# Mutating an antibody Fv against RraB

The target is the ribonuclease E inhibitor RraB from Pyxidicoccus.

Target sequence: MSGKAGSDSTPAVVAEALALRELLQSTANPSTPHCFQHYLYFPSRDVGTAVAQQLQARGFTVESRLGADGVNWLVLASHHLPLEPRIVEAARSSLEQLAREHGGEYDGWEAAPVTE

Starting Fv, with heavy (HC) and light (LC) chains each numbered sequentially: VH: EVQLQESGPSLVKPSQTLSLTCSVTGDTELEDLDSWIRKFPGNKLEYMGYIAEDGPAHYHPSLKSRISITRDTSKNQYYLQLNSVTTEDTATYYCARDAPLYWGQGTSVTVSS VL: DIVLTQSPATLSVTPGDSVSLSCRASQSVRRSLHWYQQKSHESPRLLIKYRSELLSGIPSRFSGSGSGTDFTLSINSVETEDFGMYFCQQFRRERFTFGGGTKLEIK

The two are predicted to dock like this:
């Protein structure tokens, strides 16, 4: 089964590398886990809810709701990762594929140091 | 067609709580995202926050410590509470729905001693 | 926060002129940008969603373009009912900000 061609590839990948570099430069301990929040958007509540359940089963903490634009369904998935480019890239690529397979879009991530 | 109407006081004293109500009439199938927006003197708009159908409320970071948005779906109403107001909170307050696609007419609130 | 800077702050034109209003974002908002019009004594009205999608009922003389950080609202042959305030709004990743607005006024 072939996936949909094209995603937010070159410009999004460059933006991710820059964001990760900035995080690495600003953190006192880059090996400290960070909470990564991934933004996934889907065309319906039913699709978004199914993806949210799948991600919860994989260990993500998930917020599933209508997105702020009033049209797309947000699945906001959080987990902890180190600031290692290959690990971050693998997570992004996996979530991009999951979004595409369900007719949705992956809109990147944001990260912060884990705090108690 | 969806119609929104703000109601509440037009004058509030500093340090008090501003409480506004948005009443929604018309097609209720589009009640998934309800928001409050204000326009300051000088035409600056600020998105204060929203509450989505199945999610928690989300607020502008500068207001998060003193704002609350809640909804009563049985009345087709949602509410703004803004605590500890100052004269800088003087503005026209709009309730809005969706993108926002639907806007209320706005209610002018003055914060003054 | 993503800051939206609109320019010019005021644009004085004669009906029939064609104009472009600029909105610049401090960070990429990709295509997550809306344009609103607010005429005197009215509430804001959504004109264009997702940078370029014209809402039903909005005259075709309005158009939007741009992406990332630089966006433009164009009005081809301004009509007298077009005078008022124009605001851009971004909503990338659930965060909303408005630009400072451009006042379109008669010369």
């Amino acid at each position: 089964m072939s996936g949909k061609a094209g995603s937010d590839s070159t410009p999004a990948v460059v933006a991710e590398a820059l964001a990760l570099r900035e995080l690495l430069q600003s953190t006192a301990n880059p090996s400290t886990p960070h909470c990564f929040q991934h933004y996934l958007y889907f065309p319906s509540r039913d699709v978004g809810t199914a993806v949210a359940q799948q991600l919860q089963a994989r260990g993500f903490t998930v917020e599933s709701r209508l997105g702020a634009d009033g049209v797309n369904w947000l699945v906001l998935a959080s987990h902890h990762l180190p600031l290692e480019p290959r690990i971050v890239e693998a997570a992004r690529s996996s979530l991009e594929q999951l979004a595409r397979e369900h007719g949705g879009e992956y809109d990147g991530w944001e990260a912060a140091p884990v705090t108690e | 067609e969806v119609q929104l109407q703000e109601s509440g006081p037009s004058l509030v004293k500093p340090s008090q709580t501003l409480s506004l109500t948005c009443s929604v009439t018309g097609d209720t199938e589009l009640e998934d995202l309800d928001s409050w927006i204000r326009k300051f003197p000088g035409n600056k708009l600020e998105y204060m926050g929203y509450i989505a159908e199945d999610g928690p409320a989300h607020y502008h970071p500068s207001l998060k410590s003193r704002i609350s948005i809640t909804r009563d779906t049985s009345k087709n109403q949602y509410y703004l509470q803004l605590n500890s107001v100052t004269t800088e909170d003087t503005a026209t307050y709009y309730c809005a729905r969706d993108a926002p696609l639907y806007w209320g007419q706005g209610t002018s609130v003055t914060v003054s001693s | 926060d993503i800051v939206l800077t609109q320019s010019p702050a005021t644009l004085s034109v004669t009906p029939g002129d064609s104009v472009s209003l600029s909105c610049r974002a401090s960070q990429s908002v990709r295509r997550s940008l809306h344009w609103y019009q607010q005429k005197s004594h009215e509430s804001p009205r959504l004109l264009i969603k997702y940078r370029s999608e014209l809402l039903s009922g909005i005259p075709s003389r309005f158009s939007g373009s741009g992406s990332g950080t630089d966006f433009t609202l164009s009005i081809n042959s301004v009509e007298t009912e077009d005078f008022g305030m124009y605001f851009c709004q971004q909503f990338r990743r659930e965060r909303f900000t408005f630009g400072g607005g451009t006042k379109l006024e008669i010369k």

All structures and mutation effects here come from computational prediction, not measurement.

## 1. HC Asp54 and LC Arg92

Problem: What follows from changing HC aspartate 54 to threonine and LC arginine 92 to leucine?

Solution: Predicted binding is greatly reduced, so the starting design stays. HC Thr54 in CDR-H2 loses a salt bridge to target Arg45, while LC Leu92 in CDR-L3 trades one to target Asp107 for packing. Lost charge pairing may be responsible, but neither mutation is isolated.

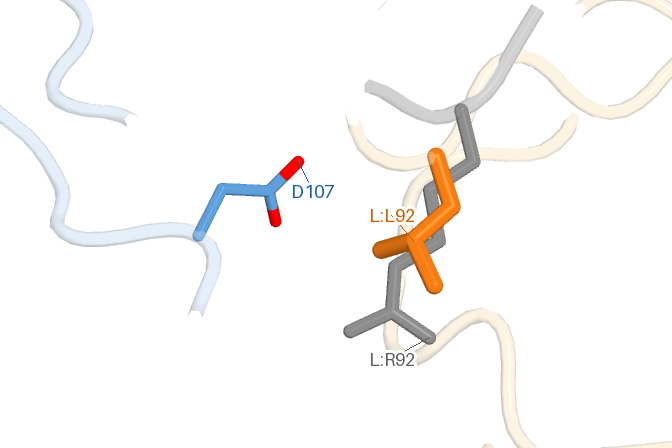
LC arginine 92 to leucine beside target Asp107, with the old side chain gray, the new orange and the target blue. Here and below, any dashes link polar atoms that lie close in one sampled model; the text follows the consensus of the predictions, so the two can differ.

## 2. HC Gly55 and LC Glu94

Problem: How does a mutant with HC glycine 55 to aspartate and LC glutamate 94 to arginine fare?

Solution: It comes out far behind in the prediction, with no reliable placement. HC Gly55 only grazes target Arg65, but LC Glu94 nestles against target Tyr39, Tyr41, Gly67, Ala68 and Leu74, hydrogen-bonding to Tyr41 and the Ala68 backbone and pairing with Arg65. A longer, positive side chain probably fits poorly there.

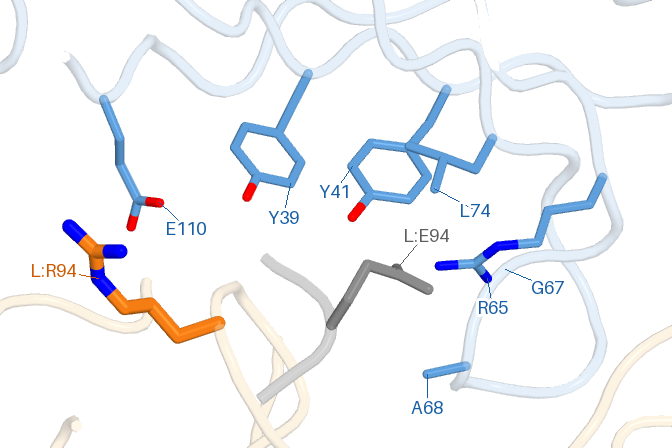
LC glutamate 94 to arginine, overlaid on the earlier pose near target Tyr41, Arg65 and Ala68.

## 3. HC Gly55 and LC Arg95

Problem: What about HC glycine 55 to valine with LC arginine 95 to valine?

Solution: The pair is predicted to be strongly deleterious, and the docking becomes uncertain. Valine cannot reproduce the salt bridge from LC Arg95 to target Glu110, and replacing glycine may also strain CDR-H2.

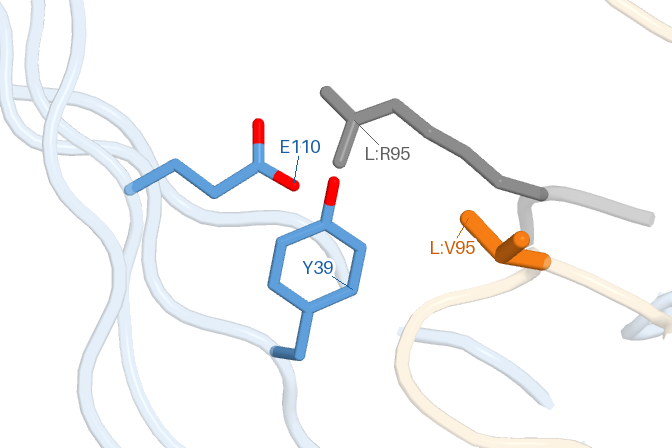
LC arginine 95 to valine near target Tyr39 and Glu110.

## 4. HC Asp98 and LC Ser32

Problem: What is the effect of HC aspartate 98 to serine and LC serine 32 to lysine?

Solution: Predicted binding is improved, making this the best design so far. Where serine has no stable contact, LC Lys32 in CDR-L1 forms salt bridges with target Glu105 and Asp107. HC Ser98 removes a negative charge near target Asp69. Either change could improve the electrostatic match, although HC Pro56 stops packing against target Glu63.

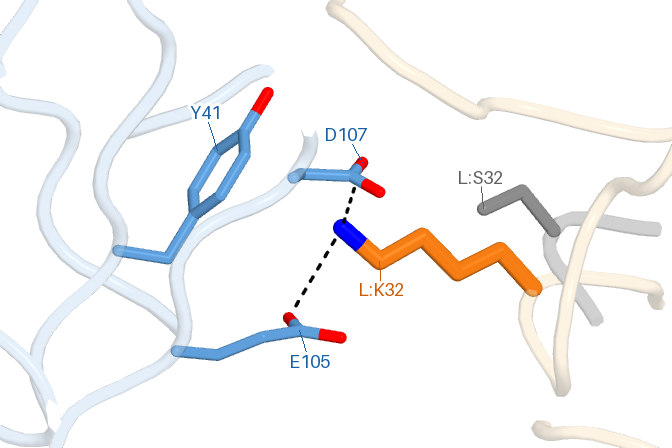
LC serine 32 to lysine with target Tyr41, Glu105 and Asp107.

## 5. HC Ala52 and LC Glu94

Problem: How do HC alanine 52 to tyrosine and LC glutamate 94 to phenylalanine affect the design?

Solution: The mutant is a far poorer predicted binder and cannot be placed confidently. Phenylalanine lacks the polar groups through which LC Glu94 engages target Tyr41 and Arg65. HC Tyr52 adds bulk where alanine has no lasting contact, which may also hurt.

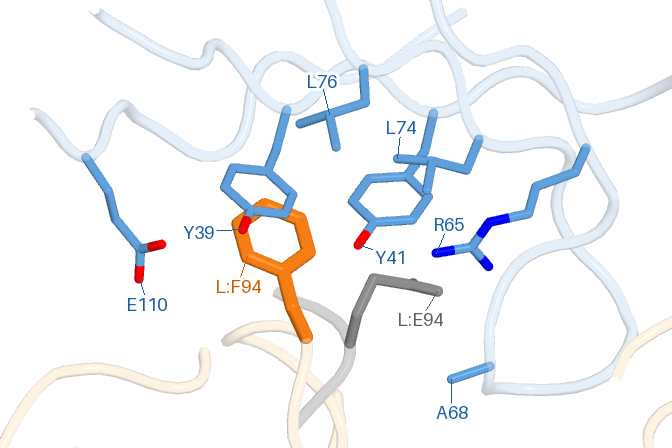
LC glutamate 94 to phenylalanine, overlaid on the earlier pose near target Tyr39, Tyr41 and Arg65.

## 6. HC His58 and LC Arg30

Problem: What happens with HC histidine 58 to tryptophan and LC arginine 30 to serine?

Solution: Predicted binding is essentially unchanged, and neither mutation is kept. HC Trp58 loses packing against target Arg65. LC Ser30 gives up salt bridges to target Glu105 and Asp107 and a hydrogen bond to the Tyr106 backbone. Perhaps LC Lys32 covers this acidic patch well enough.

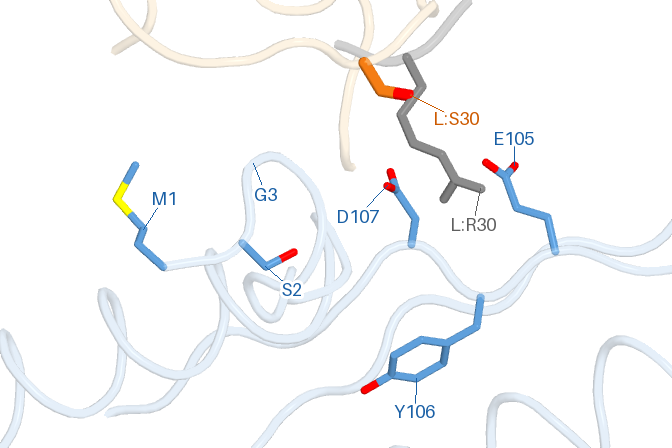
LC arginine 30 to serine near target Glu105, Tyr106 and Asp107.

## 7. LC Arg30 and LC Arg95

Problem: Where do LC arginine 30 to tyrosine and LC arginine 95 to tyrosine lead?

Solution: Predicted binding is sharply reduced, and the Fv shifts position. LC Tyr30 leaves the acidic patch for target Gly6, while LC Tyr95 rests against target Glu110 without a salt bridge. Neutral rings apparently cannot replace these charges together.

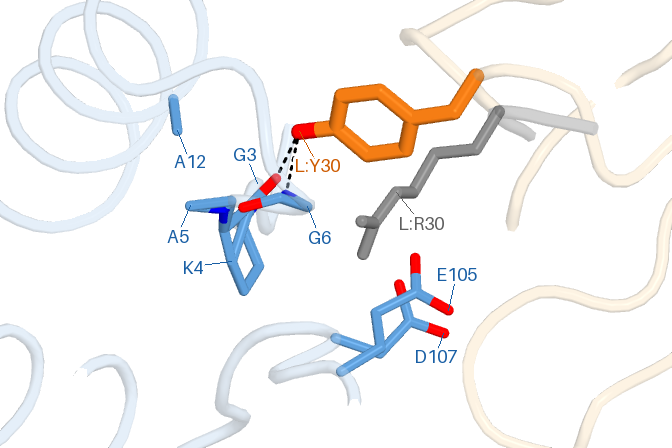
LC arginine 30 to tyrosine with target Gly6, Glu105 and Asp107.

## 8. HC Glu31 and HC Asp32

Problem: In CDR-H1, what do HC glutamate 31 to aspartate and HC aspartate 32 to tryptophan do?

Solution: They are predicted to be neutral and are not carried forward. The shorter acid still pairs with target Arg45, and HC residue 32 only brushes target Leu66 in either form.

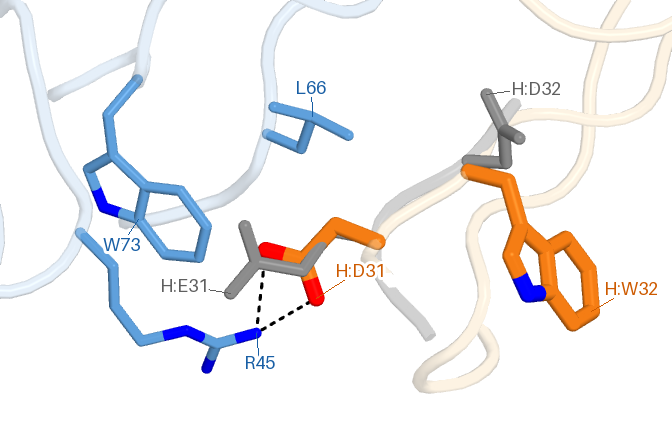
HC glutamate 31 to aspartate and aspartate 32 to tryptophan near target Arg45, Leu66 and Trp73.

## 9. HC Ala99 and LC Tyr50

Problem: How does HC alanine 99 to arginine with LC tyrosine 50 to phenylalanine compare?

Solution: Predicted binding is about the same, so the best design so far stands. LC Phe50 in CDR-L2 keeps its ring against target Asp69 but loses hydrogen bonds to Asp69 and Asn72, suggesting that the hydroxyl is dispensable. HC residue 99 remains at the fringe.

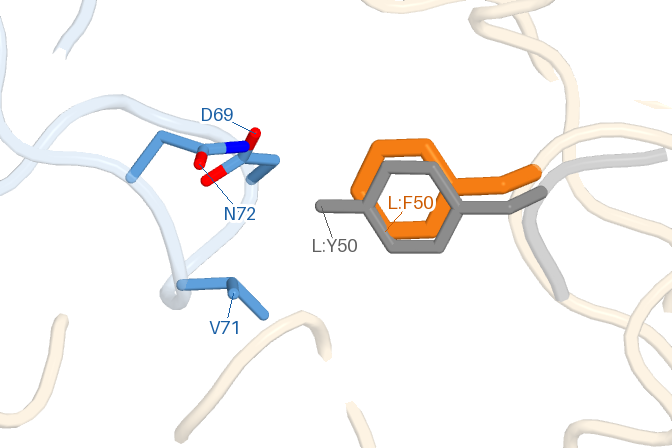
LC tyrosine 50 to phenylalanine beside target Asp69, Val71 and Asn72.

## 10. LC Arg93 and LC Glu94

Problem: What results from LC arginine 93 to asparagine and LC glutamate 94 to isoleucine?

Solution: The mutant falls far behind in the prediction, with no dependable binding mode. LC Arg93 normally lies against target Tyr39, Asp107 and Gly108 and hydrogen-bonds to the Asp107 backbone. Asparagine may be too short for this, and isoleucine cannot supply the glutamate's polar contacts.

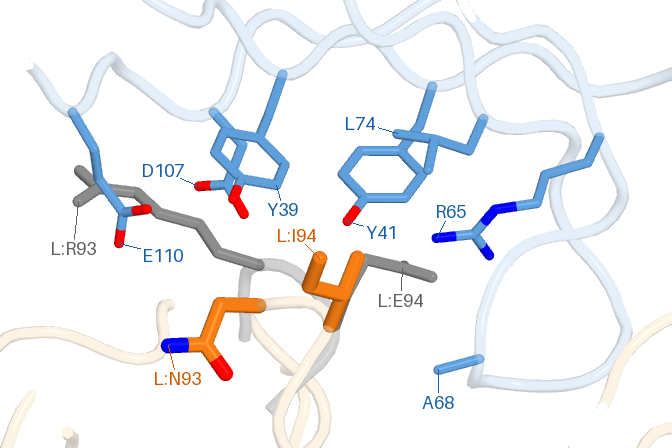
LC arginine 93 to asparagine and glutamate 94 to isoleucine, overlaid on the earlier pose near target Tyr39, Tyr41 and Asp107.

## 11. HC Ala52 and LC Arg95

Problem: What if HC alanine 52 to proline accompanies LC arginine 95 to isoleucine?

Solution: Predicted binding is reduced. LC Ile95 loses the salt bridge to target Glu110, a plausible cause. HC residue 52 has no stable target contact either way, though proline could alter its loop.

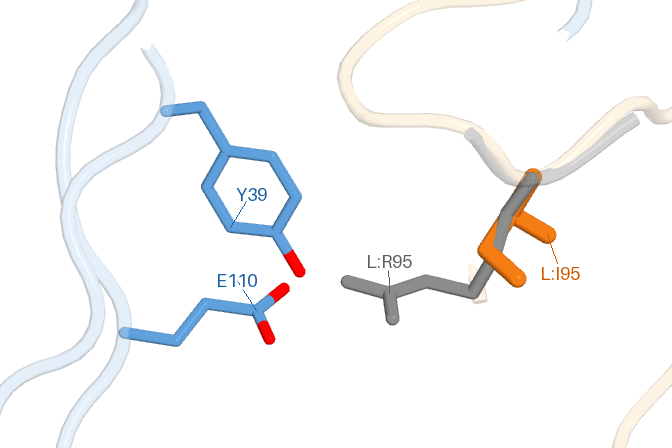
LC arginine 95 to isoleucine near target Tyr39 and Glu110.

## 12. LC Arg30 and LC Glu94

Problem: How do LC arginine 30 to tyrosine and LC glutamate 94 to threonine fare?

Solution: They are predicted to be highly deleterious, leaving the complex poorly defined. Tyrosine removes a charge facing target Glu105 and Asp107. Threonine, though polar, is probably too short to reach target Tyr41 and Ala68 as glutamate does.

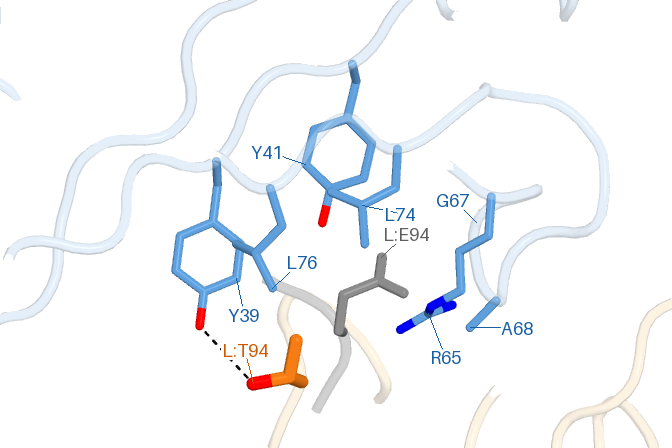
LC glutamate 94 to threonine among target Tyr39, Tyr41, Arg65 and Ala68.

## 13. HC Tyr50 and HC Asp54

Problem: What follows from HC tyrosine 50 to asparagine and HC aspartate 54 to threonine?

Solution: This better predicted binder becomes the best design so far. HC Asn50 keeps the hydrogen bond to target Arg65 without the ring's packing. HC Asp54 has no stable contact by this stage, and threonine only skims the surface.

HC Pro56 now packs against target Glu63 and makes a backbone hydrogen bond with Arg65, and LC Phe91 meets target Ala68. CDR-H2 may settle more snugly, outweighing the lost links from LC Glu94 to target Arg65 and LC Tyr50 to target Asn72. HC Thr54 also appears in mutant 1, so its context evidently matters.

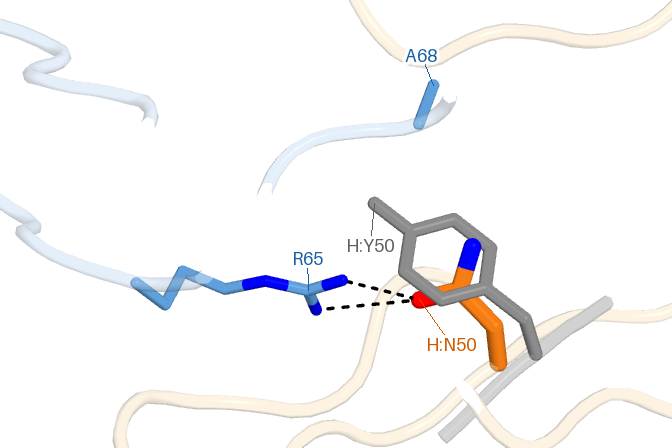
HC tyrosine 50 to asparagine beside target Arg65 and Ala68.

## 14. HC Leu33 and HC Ala52

Problem: What do HC leucine 33 to valine and HC alanine 52 to serine bring?

Solution: Predicted binding is reduced. HC Val33 retains target Ala68 and Gly70 and adds Leu66, while HC Ser52 gains a hydrogen bond to target Arg65. These local gains do not explain the result. Losses elsewhere might, including HC Glu53's salt bridge to target Arg45 and LC Tyr50's packing against target Asp69.

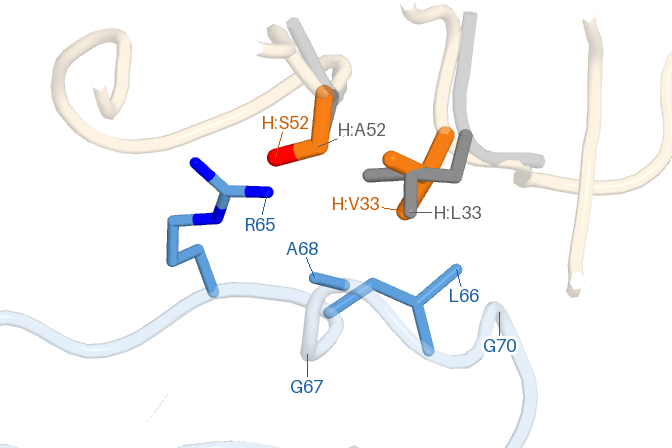
HC leucine 33 to valine and alanine 52 to serine near target Arg65, Leu66, Ala68 and Gly70.

## 15. HC Leu33 and HC Pro56

Problem: What about HC leucine 33 to methionine with HC proline 56 to leucine?

Solution: This mutant comes out behind in the prediction. HC Met33 keeps target Ala68 but loses Gly70. HC Leu56 still meets target Glu63, but neither it nor HC Asn50 hydrogen-bonds to target Arg65, and HC Glu53 loses its salt bridge. Proline's rigidity may help organize this loop.

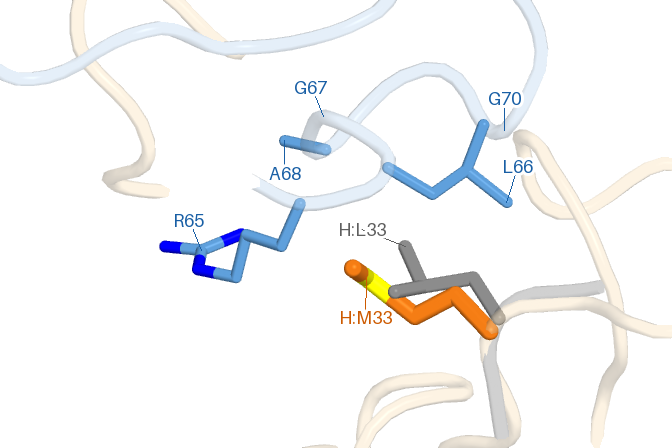
HC leucine 33 to methionine beside target Ala68 and Gly70.

## 16. HC Ala52 and LC Arg92

Problem: How does the design respond to HC alanine 52 to proline and LC arginine 92 to lysine?

Solution: Predicted binding is greatly reduced, although LC Lys92 preserves the salt bridge to target Asp107. Around HC Pro52, HC Asn50, Glu53 and Pro56 lose contacts with target Arg65, Arg45 and Glu63, respectively. A disturbed CDR-H2 is plausible, but the lysine may contribute.

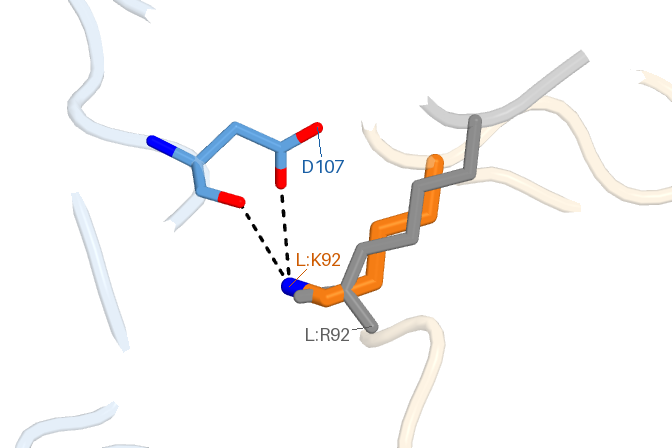
LC arginine 92 to lysine beside target Asp107.

## 17. LC Arg30 and LC Tyr50

Problem: What is the effect of LC arginine 30 to lysine and LC tyrosine 50 to asparagine?

Solution: The mutant is a poorer predicted binder. LC Lys30 keeps the salt bridges to target Glu105 and Asp107, but LC Asn50 no longer holds target Asp69, and HC Leu33, Asn50 and Glu53 also lose contacts. Since mutant 9 tolerates phenylalanine, the missing ring is a likely factor.

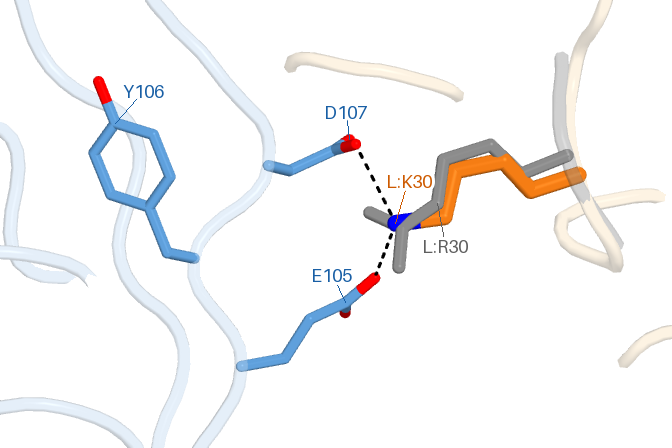
LC arginine 30 to lysine near target Glu105, Tyr106 and Asp107.

## What RraB wants from a binder

Mutant 13 is the best overall, far ahead of the start in the prediction. It carries HC tyrosine 50 to asparagine, HC aspartate 54 to threonine, HC aspartate 98 to serine and LC serine 32 to lysine.

Final sequence: VH: EVQLQESGPSLVKPSQTLSLTCSVTGDTELEDLDSWIRKFPGNKLEYMGNIAETGPAHYHPSLKSRISITRDTSKNQYYLQLNSVTTEDTATYYCARSAPLYWGQGTSVTVSS VL: DIVLTQSPATLSVTPGDSVSLSCRASQSVRRKLHWYQQKSHESPRLLIKYRSELLSGIPSRFSGSGSGTDFTLSINSVETEDFGMYFCQQFRRERFTFGGGTKLEIK

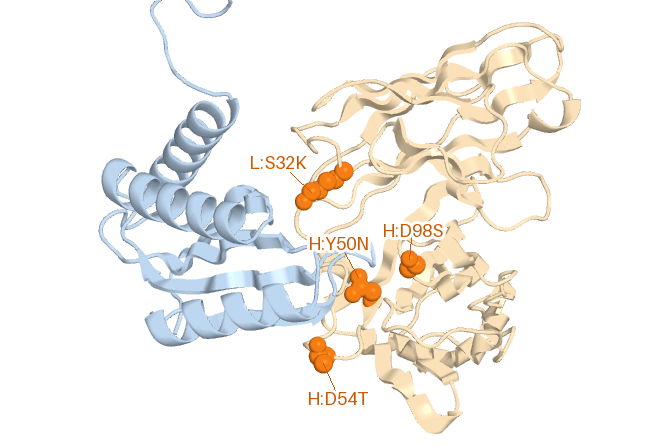
The final complex, with the target pale blue, the binder pale orange and side chains that differ from the start as orange spheres.

The predictions favor positive side chains facing target Glu105, Asp107 and Glu110, supplied by LC Lys32, Arg92, Arg93 and Arg95, with LC Arg30 seemingly more dispensable. They favor glutamate at LC 94, hydrogen-bonded to target Tyr41 and Ala68, and an aromatic ring at LC 50 against target Asp69. On the heavy chain, they favor HC Leu33 against target Ala68 and Gly70, compact, polar HC Asn50 and rigid HC Pro56 beside target Arg65, and acids at HC 31 and 53 near target Arg45.

Because the mutations come in pairs, these single-position preferences are inferences. Still, every mutant that replaces LC Glu94, LC Arg95 or HC Ala52 has reduced predicted binding, making those the clearest changes to avoid.